Q: How does a small helical binder cover a surface where methionines, valines and aromatic rings lie among charged and polar groups? It has to bury the greasy parts without leaving polar atoms short of partners. The target is an HTH marR-type domain-containing protein from Actinomycetes, possibly just one domain of it.

The target sequence: MTGETERREAAEQLALTLVGAGMQRMGARAIAAFLFSEEESLTAGDLAQELGVSAGSVSGAIKMVAQMGLIERIYVAGSRREHFRMRDNAWTTLYSRQHSVVTDVLDAVEKGVGAVGPGRAHDRLEYMRDFYTFLINEAPMLVERFEQQRRGEPRS

The starting minibinder: HETQLQRAMRLFAALFRKFWNEKARESDRVQRAIDALTEELEALEAAGDPANEDRMADLRAQIDALLIRAGDIQTKRLFYHNMIKILTQ

Co-folded model of the target and the binder:
Amino acid sequence: MTGETERREAAEQLALTLVGAGMQRMGARAIAAFLFSEEESLTAGDLAQELGVSAGSVSGAIKMVAQMGLIERIYVAGSRREHFRMRDNAWTTLYSRQHSVVTDVLDAVEKGVGAVGPGRAHDRLEYMRDFYTFLINEAPMLVERFEQQRRGEPRS
Amino acid sequence: HETQLQRAMRLFAALFRKFWNEKARESDRVQRAIDALTEELEALEAAGDPANEDRMADLRAQIDALLIRAGDIQTKRLFYHNMIKILTQ
Repeated sequence: MTGETERREAAEQLALTLVGAGMQRMGARAIAAFLFSEEESLTAGDLAQELGVSAGSVSGAIKMVAQMGLIERIYVAGSRREHFRMRDNAWTTLYSRQHSVVTDVLDAVEKGVGAVGPGRAHDRLEYMRDFYTFLINEAPMLVERFEQQRRGEPRS
Repeated sequence: HETQLQRAMRLFAALFRKFWNEKARESDRVQRAIDALTEELEALEAAGDPANEDRMADLRAQIDALLIRAGDIQTKRLFYHNMIKILTQ
């Protein structure tokens, strides 16, 4: 069975897609490796071997991806090495952190609305403020709906 | 014959593409800084001189701070990318 070759090719395709979305290349490759792994966890050495690079090269990627909220360190009994795994709630954590970034954009937009008099610029800034205010207020409900759907079938 | 809403969405997409590109450049600068500090750290580690212990600790702290910033940059770039996709569907 050559499923390992197909798995590795699929992981590289996902990594390329993430790079196209703006992710740093080694971070994207790390995320794909975690997603496609059948192991409970990976060490930096495991990841380095999977990607064909040095352990030093992956250590930074692991820290960056952990900062995004996608992976977490765990302790494995009988191992002296740090182990990492994809968080159960990785993607909703990332989504929540992305919405906290929007607050700074909204603060700047609020100041812009206050700084311009009536006119086209004012109207555009008000529309932007109203749109992102709506998205921020709805974001927790979207996460909750998603989590409900995952638990969901059957519910009675 | 474009509606007010459609025009606004296209203008916002252009704004987010500009932000995405700015963060791409910042990501490149941060990575170059990480690479330079890592090269210095590796050289000092190879030398094995105890006199460099404070410098090595400082380099490790700077590299760690830059890696945190890199993660924040990637979070922002993914947000801008997603907004561009939504606004240009």

A: We can compare variants round by round, each a mutation of the parent sequence, meaning the best design so far. All structures and binding changes here are computational predictions, not experimental observations.

Q: Take Gln74→Ser, in the binder's second helix. The starting design has no reliable bound position, so Gln74 has no contacts to go by. Tell me if this compromises binding.

A: It doesn't; predicted binding is far stronger, and this becomes the parent sequence. Ser74 sits against the target's Met23 and Met68 and hydrogen-bonds to the backbone of its Gln24. A short hydroxyl side chain probably fits where glutamine is too long.

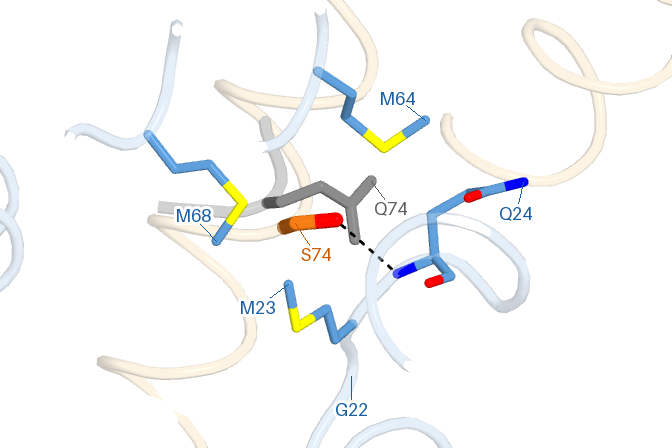
Gln74→Ser, with the old side chain gray, the new one orange, and target Gly22, Met23, Gln24, Met64 and Met68 blue. Only one of the repeated predictions is pictured each time, with dashes for its possible hydrogen bonds; the description keeps to bonds found in a majority of the models.

Q: Binder Ile68, in the same helix, rests on target Gln67. In which direction does Ile68→Tyr push binding?

A: Nowhere; the prediction stays put, and we keep isoleucine. Tyrosine meets the same glutamine, while binder Asp64 stops packing against target Lys63. The ring seems to add nothing useful.

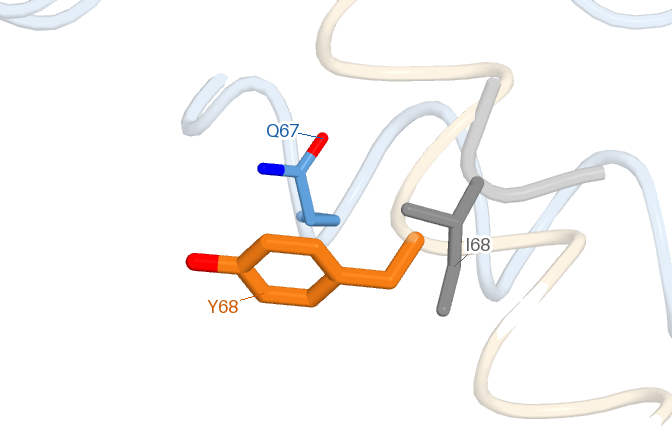
Ile68→Tyr beside target Gln67.

Q: Binder Thr75 touches target Leu94 and Gln98, with a backbone hydrogen bond to the latter. If we make Thr75→Phe, do we lose affinity?

A: Yes, predicted affinity falls, so threonine stays. The ring reaches target Met68, Leu94, Arg97, Gln98 and Val101, but the hydrogen bond disappears and binder Lys76 leaves target Val101. The added bulk may shift the helix, so touching more residues need not mean fitting better.

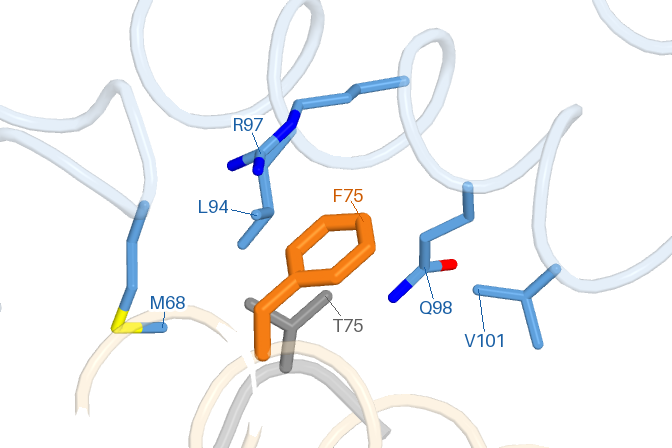
Thr75→Phe among target Met68, Leu94, Arg97, Gln98 and Val101.

Q: Leu67, also in the binder's second helix, lies against target Gly60. Tell me if Leu67→Asn compromises binding.

A: It doesn't; it strengthens it in the model and joins the parent sequence. Asn67 still meets Gly60, while binder Asp72 now touches and hydrogen-bonds to target Gln67, and binder Met83 reaches target Phe131. The benefit may come indirectly, from how the helix settles.

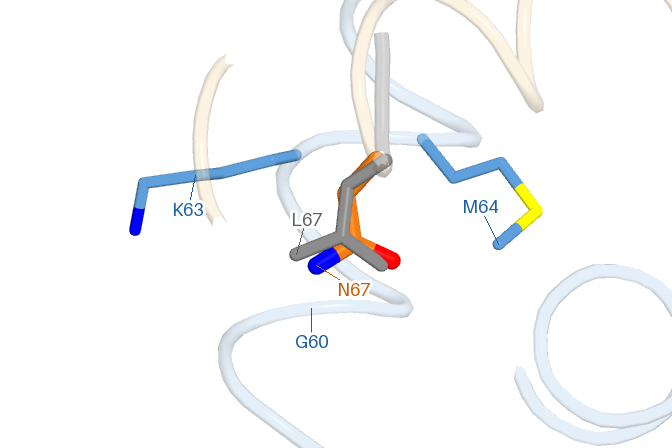
Leu67→Asn near target Gly60, Lys63 and Met64.

Q: Binder Arg77 leans on Gly22 in a target loop and hydrogen-bonds to its backbone. Which way does Arg77→Ser push binding?

A: Downward, by prediction, so arginine remains. Serine touches Gly22 but makes no hydrogen bond, presumably for lack of reach. Binder Asp72 also loses target Gln67, and new hydrogen bonds from binder Trp20 and Ser27 apparently don't compensate.

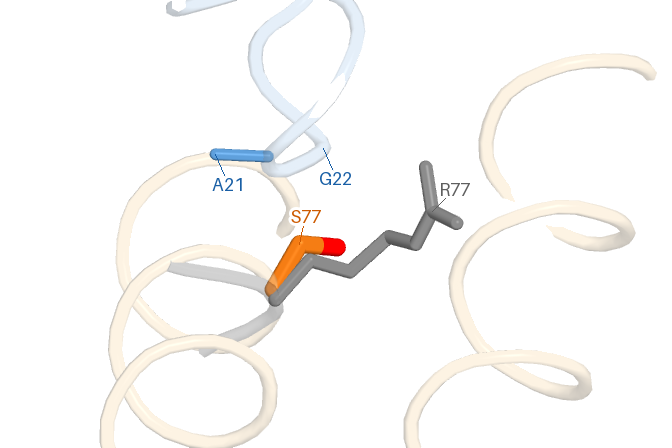
Arg77→Ser beside target Ala21 and Gly22.

Q: Trp20, in the binder's first helix, also covers target Gly22. If we make Trp20→Ile, do we lose affinity?

A: Yes, computed affinity falls steeply, and we keep tryptophan. Isoleucine finds no lasting contact, although binder Phe19 picks up target Val105. Glycine leaves the backbone exposed, and a broad, flat ring can probably lie across it where a short, branched chain cannot.

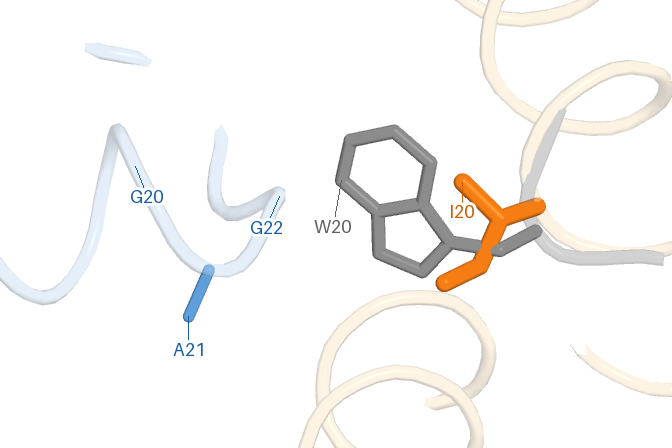
Trp20→Ile with target Gly20, Ala21 and Gly22.

Q: Phe12, in that same binder helix, contacts target Tyr127, Met128 and Phe131. Tell me if Phe12→Tyr compromises binding.

A: No, predicted binding is intact, and the parent sequence is unchanged. Tyrosine keeps Met128 and hydrogen-bonds to the target backbone at Arg124 and Met128, but gives up both aromatic neighbors. The trade looks roughly even.

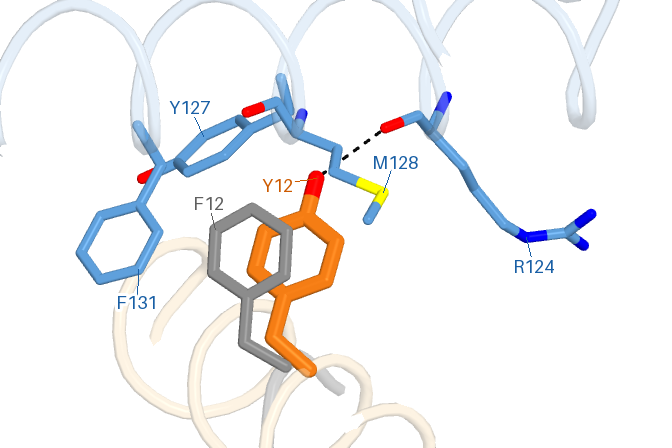
Phe12→Tyr among target Arg124, Tyr127, Met128 and Phe131.

Q: In the binder's second helix, Phe79 sits on target Gln98 and Val102. In which direction does Phe79→Asp push binding?

A: It stays put in the model, so phenylalanine carries on. Aspartate touches target Gln98 and Val101. Elsewhere, binder Trp20 gains a hydrogen bond to the backbone of target Ala21, while some packing is lost. Tolerance of so different a residue suggests the ring brings little net benefit.

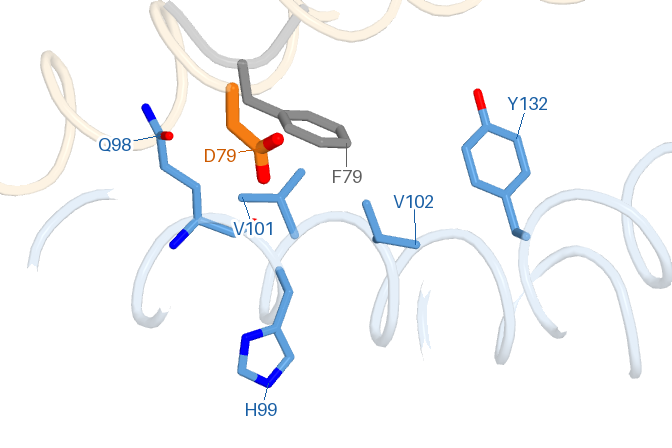
Phe79→Asp with target Gln98, His99, Val101, Val102 and Tyr132.

Q: Return to binder Phe12, against target Tyr127, Met128 and Phe131. If we make Phe12→Gly, do we lose affinity?

A: No, we are predicted to gain it, and Gly12 enters the parent sequence. Glycine only grazes target Met128 and Tyr132, but binder Leu5 now reaches target Phe131, and binder Arg7 meets target Arg124 despite their like charges. Removing the side chain plausibly lets the helix lie closer.

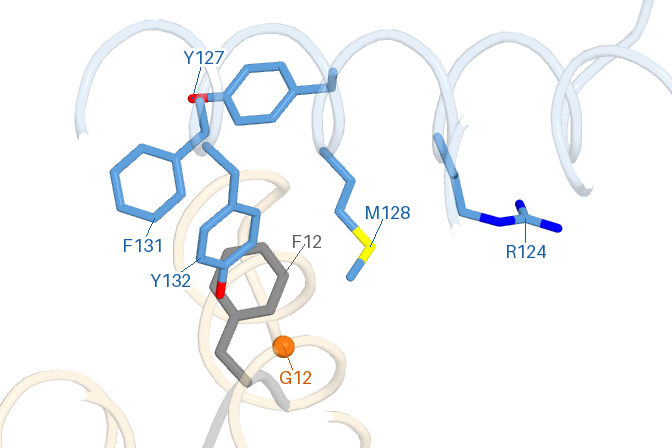
Phe12→Gly with target Arg124, Tyr127, Met128, Phe131 and Tyr132.

Q: That glycine just brushes target Met128 and Tyr132, and alanine usually suits a helix better. Tell me if Gly12→Ala compromises binding.

A: Yes, modelled binding is compromised, so glycine stays. Alanine has no stable contact, the new packing by binder Leu5 and Arg7 vanishes, and binder Gln4 leaves target Tyr127. Even a methyl may block the close approach, as the rings presumably do while making contacts of their own.

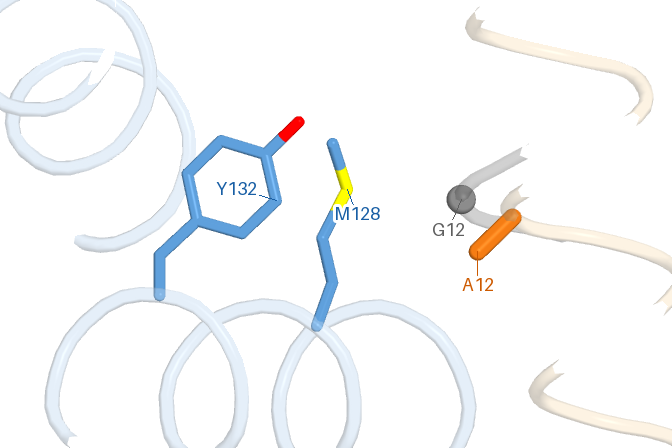
Gly12→Ala near target Met128 and Tyr132.

Q: His81, in the binder's second helix, touches target Ala21. Where does His81→Phe push binding?

A: Nowhere, by prediction, and histidine is retained. Phenylalanine covers the same alanine, suggesting that histidine's ring nitrogens matter little here.

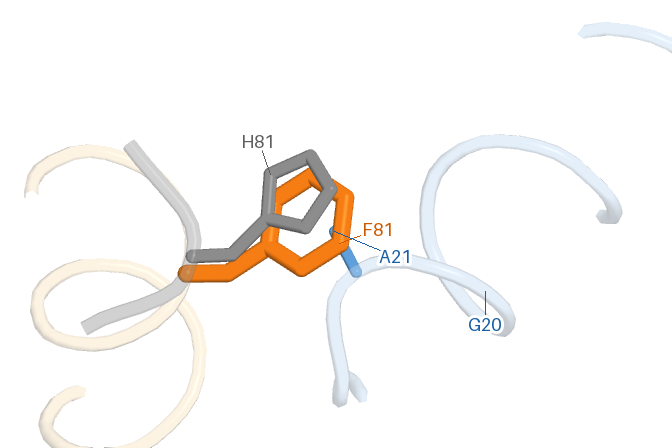
His81→Phe beside target Gly20 and Ala21.

Q: Binder Phe79 still rests on target Gln98 and Val102. If we make Phe79→Gly, do we lose affinity?

A: No, expected affinity rises, and the parent sequence takes Gly79. It only skims target Gln98 and Val101, but binder Phe16 moves from target Tyr132 onto Val101 and Val102, and binder Lys76 trades target Val101 for a salt bridge with Asp104. Glycine may make room for its neighbors in a way aspartate doesn't.

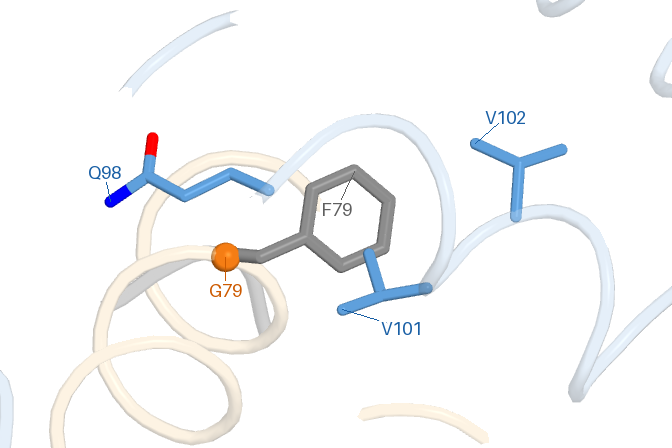
Phe79→Gly with target Gln98, Val101 and Val102.

Q: Leu5, early in the binder's first helix, spans target Tyr127 and Phe131. Tell me if Leu5→Ala compromises binding.

A: No, computed binding is intact, though with no gain leucine stays. Alanine keeps only Tyr127. Binder Leu87 also loses Phe131, but binder Ala8 picks up that ring, perhaps making up the difference.

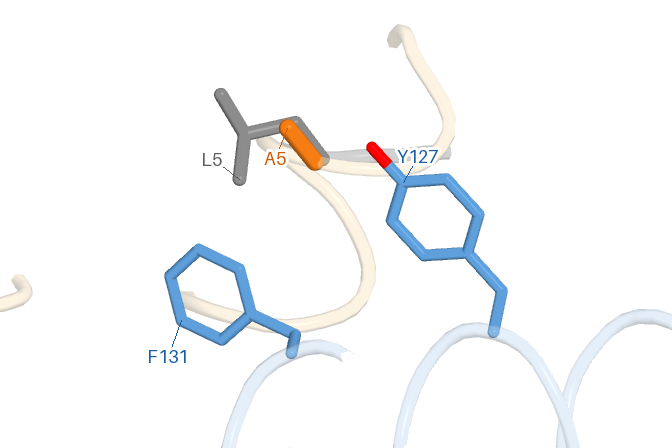
Leu5→Ala beside target Tyr127 and Phe131.

Q: Next door, binder Gln4 lies on target Tyr127. In which direction does Gln4→Arg push binding?

A: Neither up nor down in the model, so we keep glutamine. Arginine lies on the same ring without forming a salt bridge, and either side chain's carbon stem can probably supply that contact.

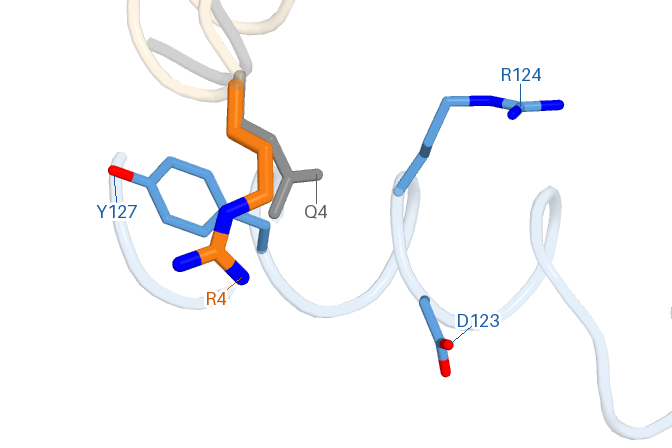
Gln4→Arg near target Asp123, Arg124 and Tyr127.

Q: Binder Met9 contacts target Phe131. If we make Met9→Arg, do we lose affinity?

A: No, predicted affinity is kept, as is the parent sequence. Arginine also meets Phe131, and its long chain may stand in for methionine while the charge stays in water.

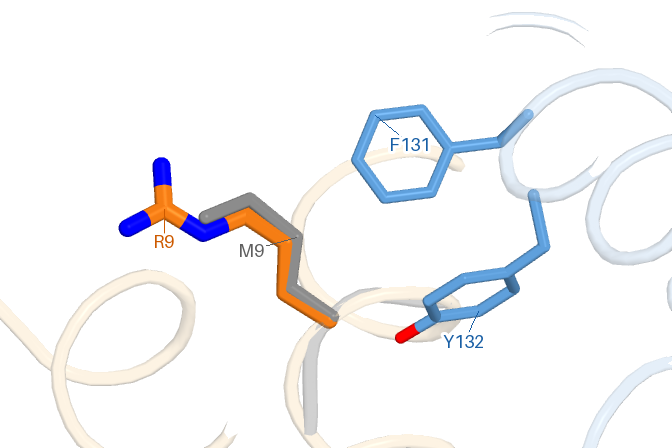
Met9→Arg with target Phe131 and Tyr132.

Q: Farther along the first helix, binder Gln31 hydrogen-bonds to target Gln24. Tell me if Gln31→Thr compromises binding.

A: No, it holds level in the prediction, and glutamine remains. Threonine preserves the hydrogen bond, so either polar group seems adequate. An added bond between binder Glu42 and target Ser54 brings no evident advantage.

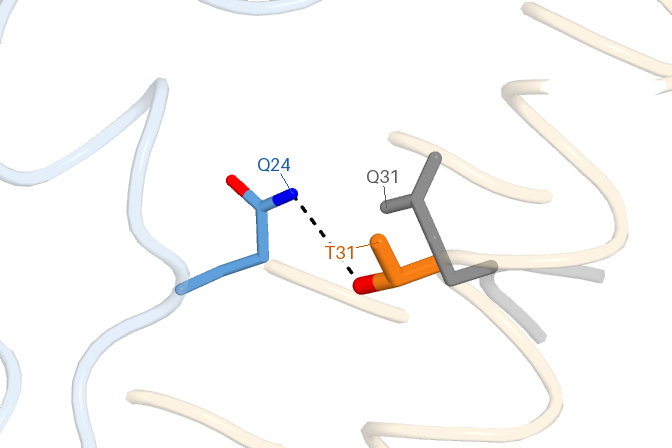
Gln31→Thr beside target Gln24.

Q: Back at binder Met9, on target Phe131, which way does Met9→Ile push binding?

A: Modelled binding stays put, and so does methionine. Isoleucine touches Phe131 too. With flexible, branched and charged residues all comparable, this looks like an undemanding contact.

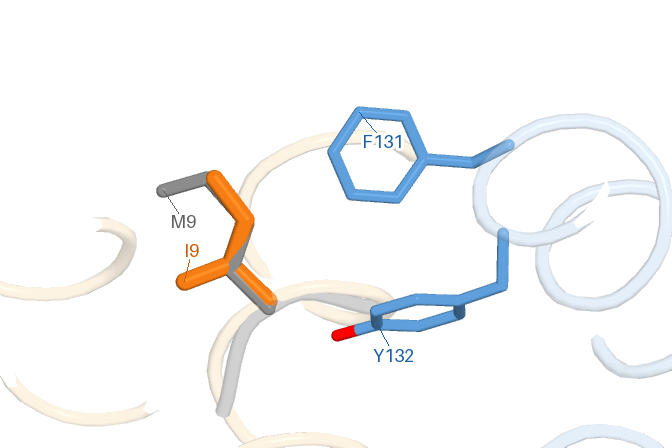
Met9→Ile with target Phe131 and Tyr132.

Q: Binder Ile68 still leans on target Gln67. If we make Ile68→Thr, do we lose affinity?

A: No, computed affinity is about the same, and the mutation isn't carried forward. Threonine keeps that contact, while binder Asn67 adds one with target Lys63. As with tyrosine, size and polarity appear to matter little here.

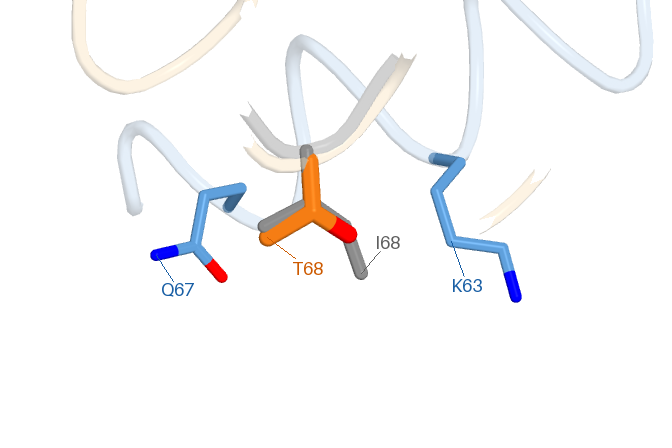
Ile68→Thr near target Lys63 and Gln67.

Q: Which design ranks highest overall?

A: The one combining Gln74→Ser, Leu67→Asn, Phe12→Gly and Phe79→Gly. It is predicted to bind far better than the start, with a confidently modelled interface.

Its sequence: HETQLQRAMRLGAALFRKFWNEKARESDRVQRAIDALTEELEALEAAGDPANEDRMADLRAQIDALNIRAGDISTKRLGYHNMIKILTQ

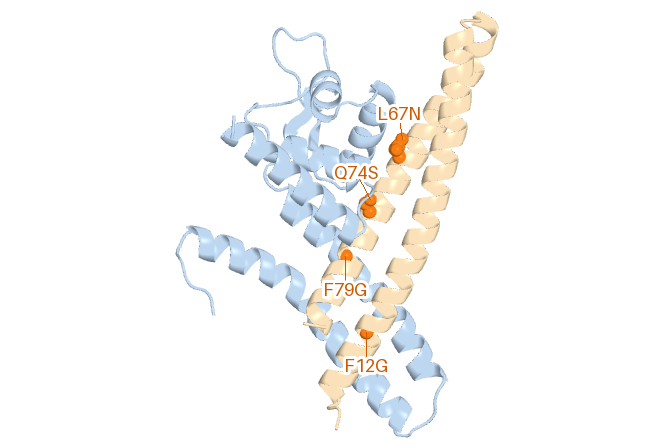
The whole final complex, with the target pale blue, the binder pale orange, and side chains that differ from the start as orange spheres.

Q: What does this target want from a binder?

A: Around the target's Ala21 to Gln24, the predictions favor a broad ring at binder position 20, a long hydrogen-bond donor at 77 and a small hydroxyl side chain at 74. On the target's Val101, Val102 and Val105, they favor hydrophobic cover from binder Leu15, Phe16, Phe19, Tyr80 and Met83, with binder Lys76 pairing with target Asp104 alongside.

They also favor glycine at binder positions 12 and 79, apparently to let neighbors reach the target, and asparagine over leucine at 67. Binder positions 4, 5, 9, 31, 68 and 81 tolerate the alternatives tried. What they disfavor in the binder is replacing Trp20 or Arg77 with a shorter residue, putting a bulky ring at 75, or adding even a methyl to Gly12.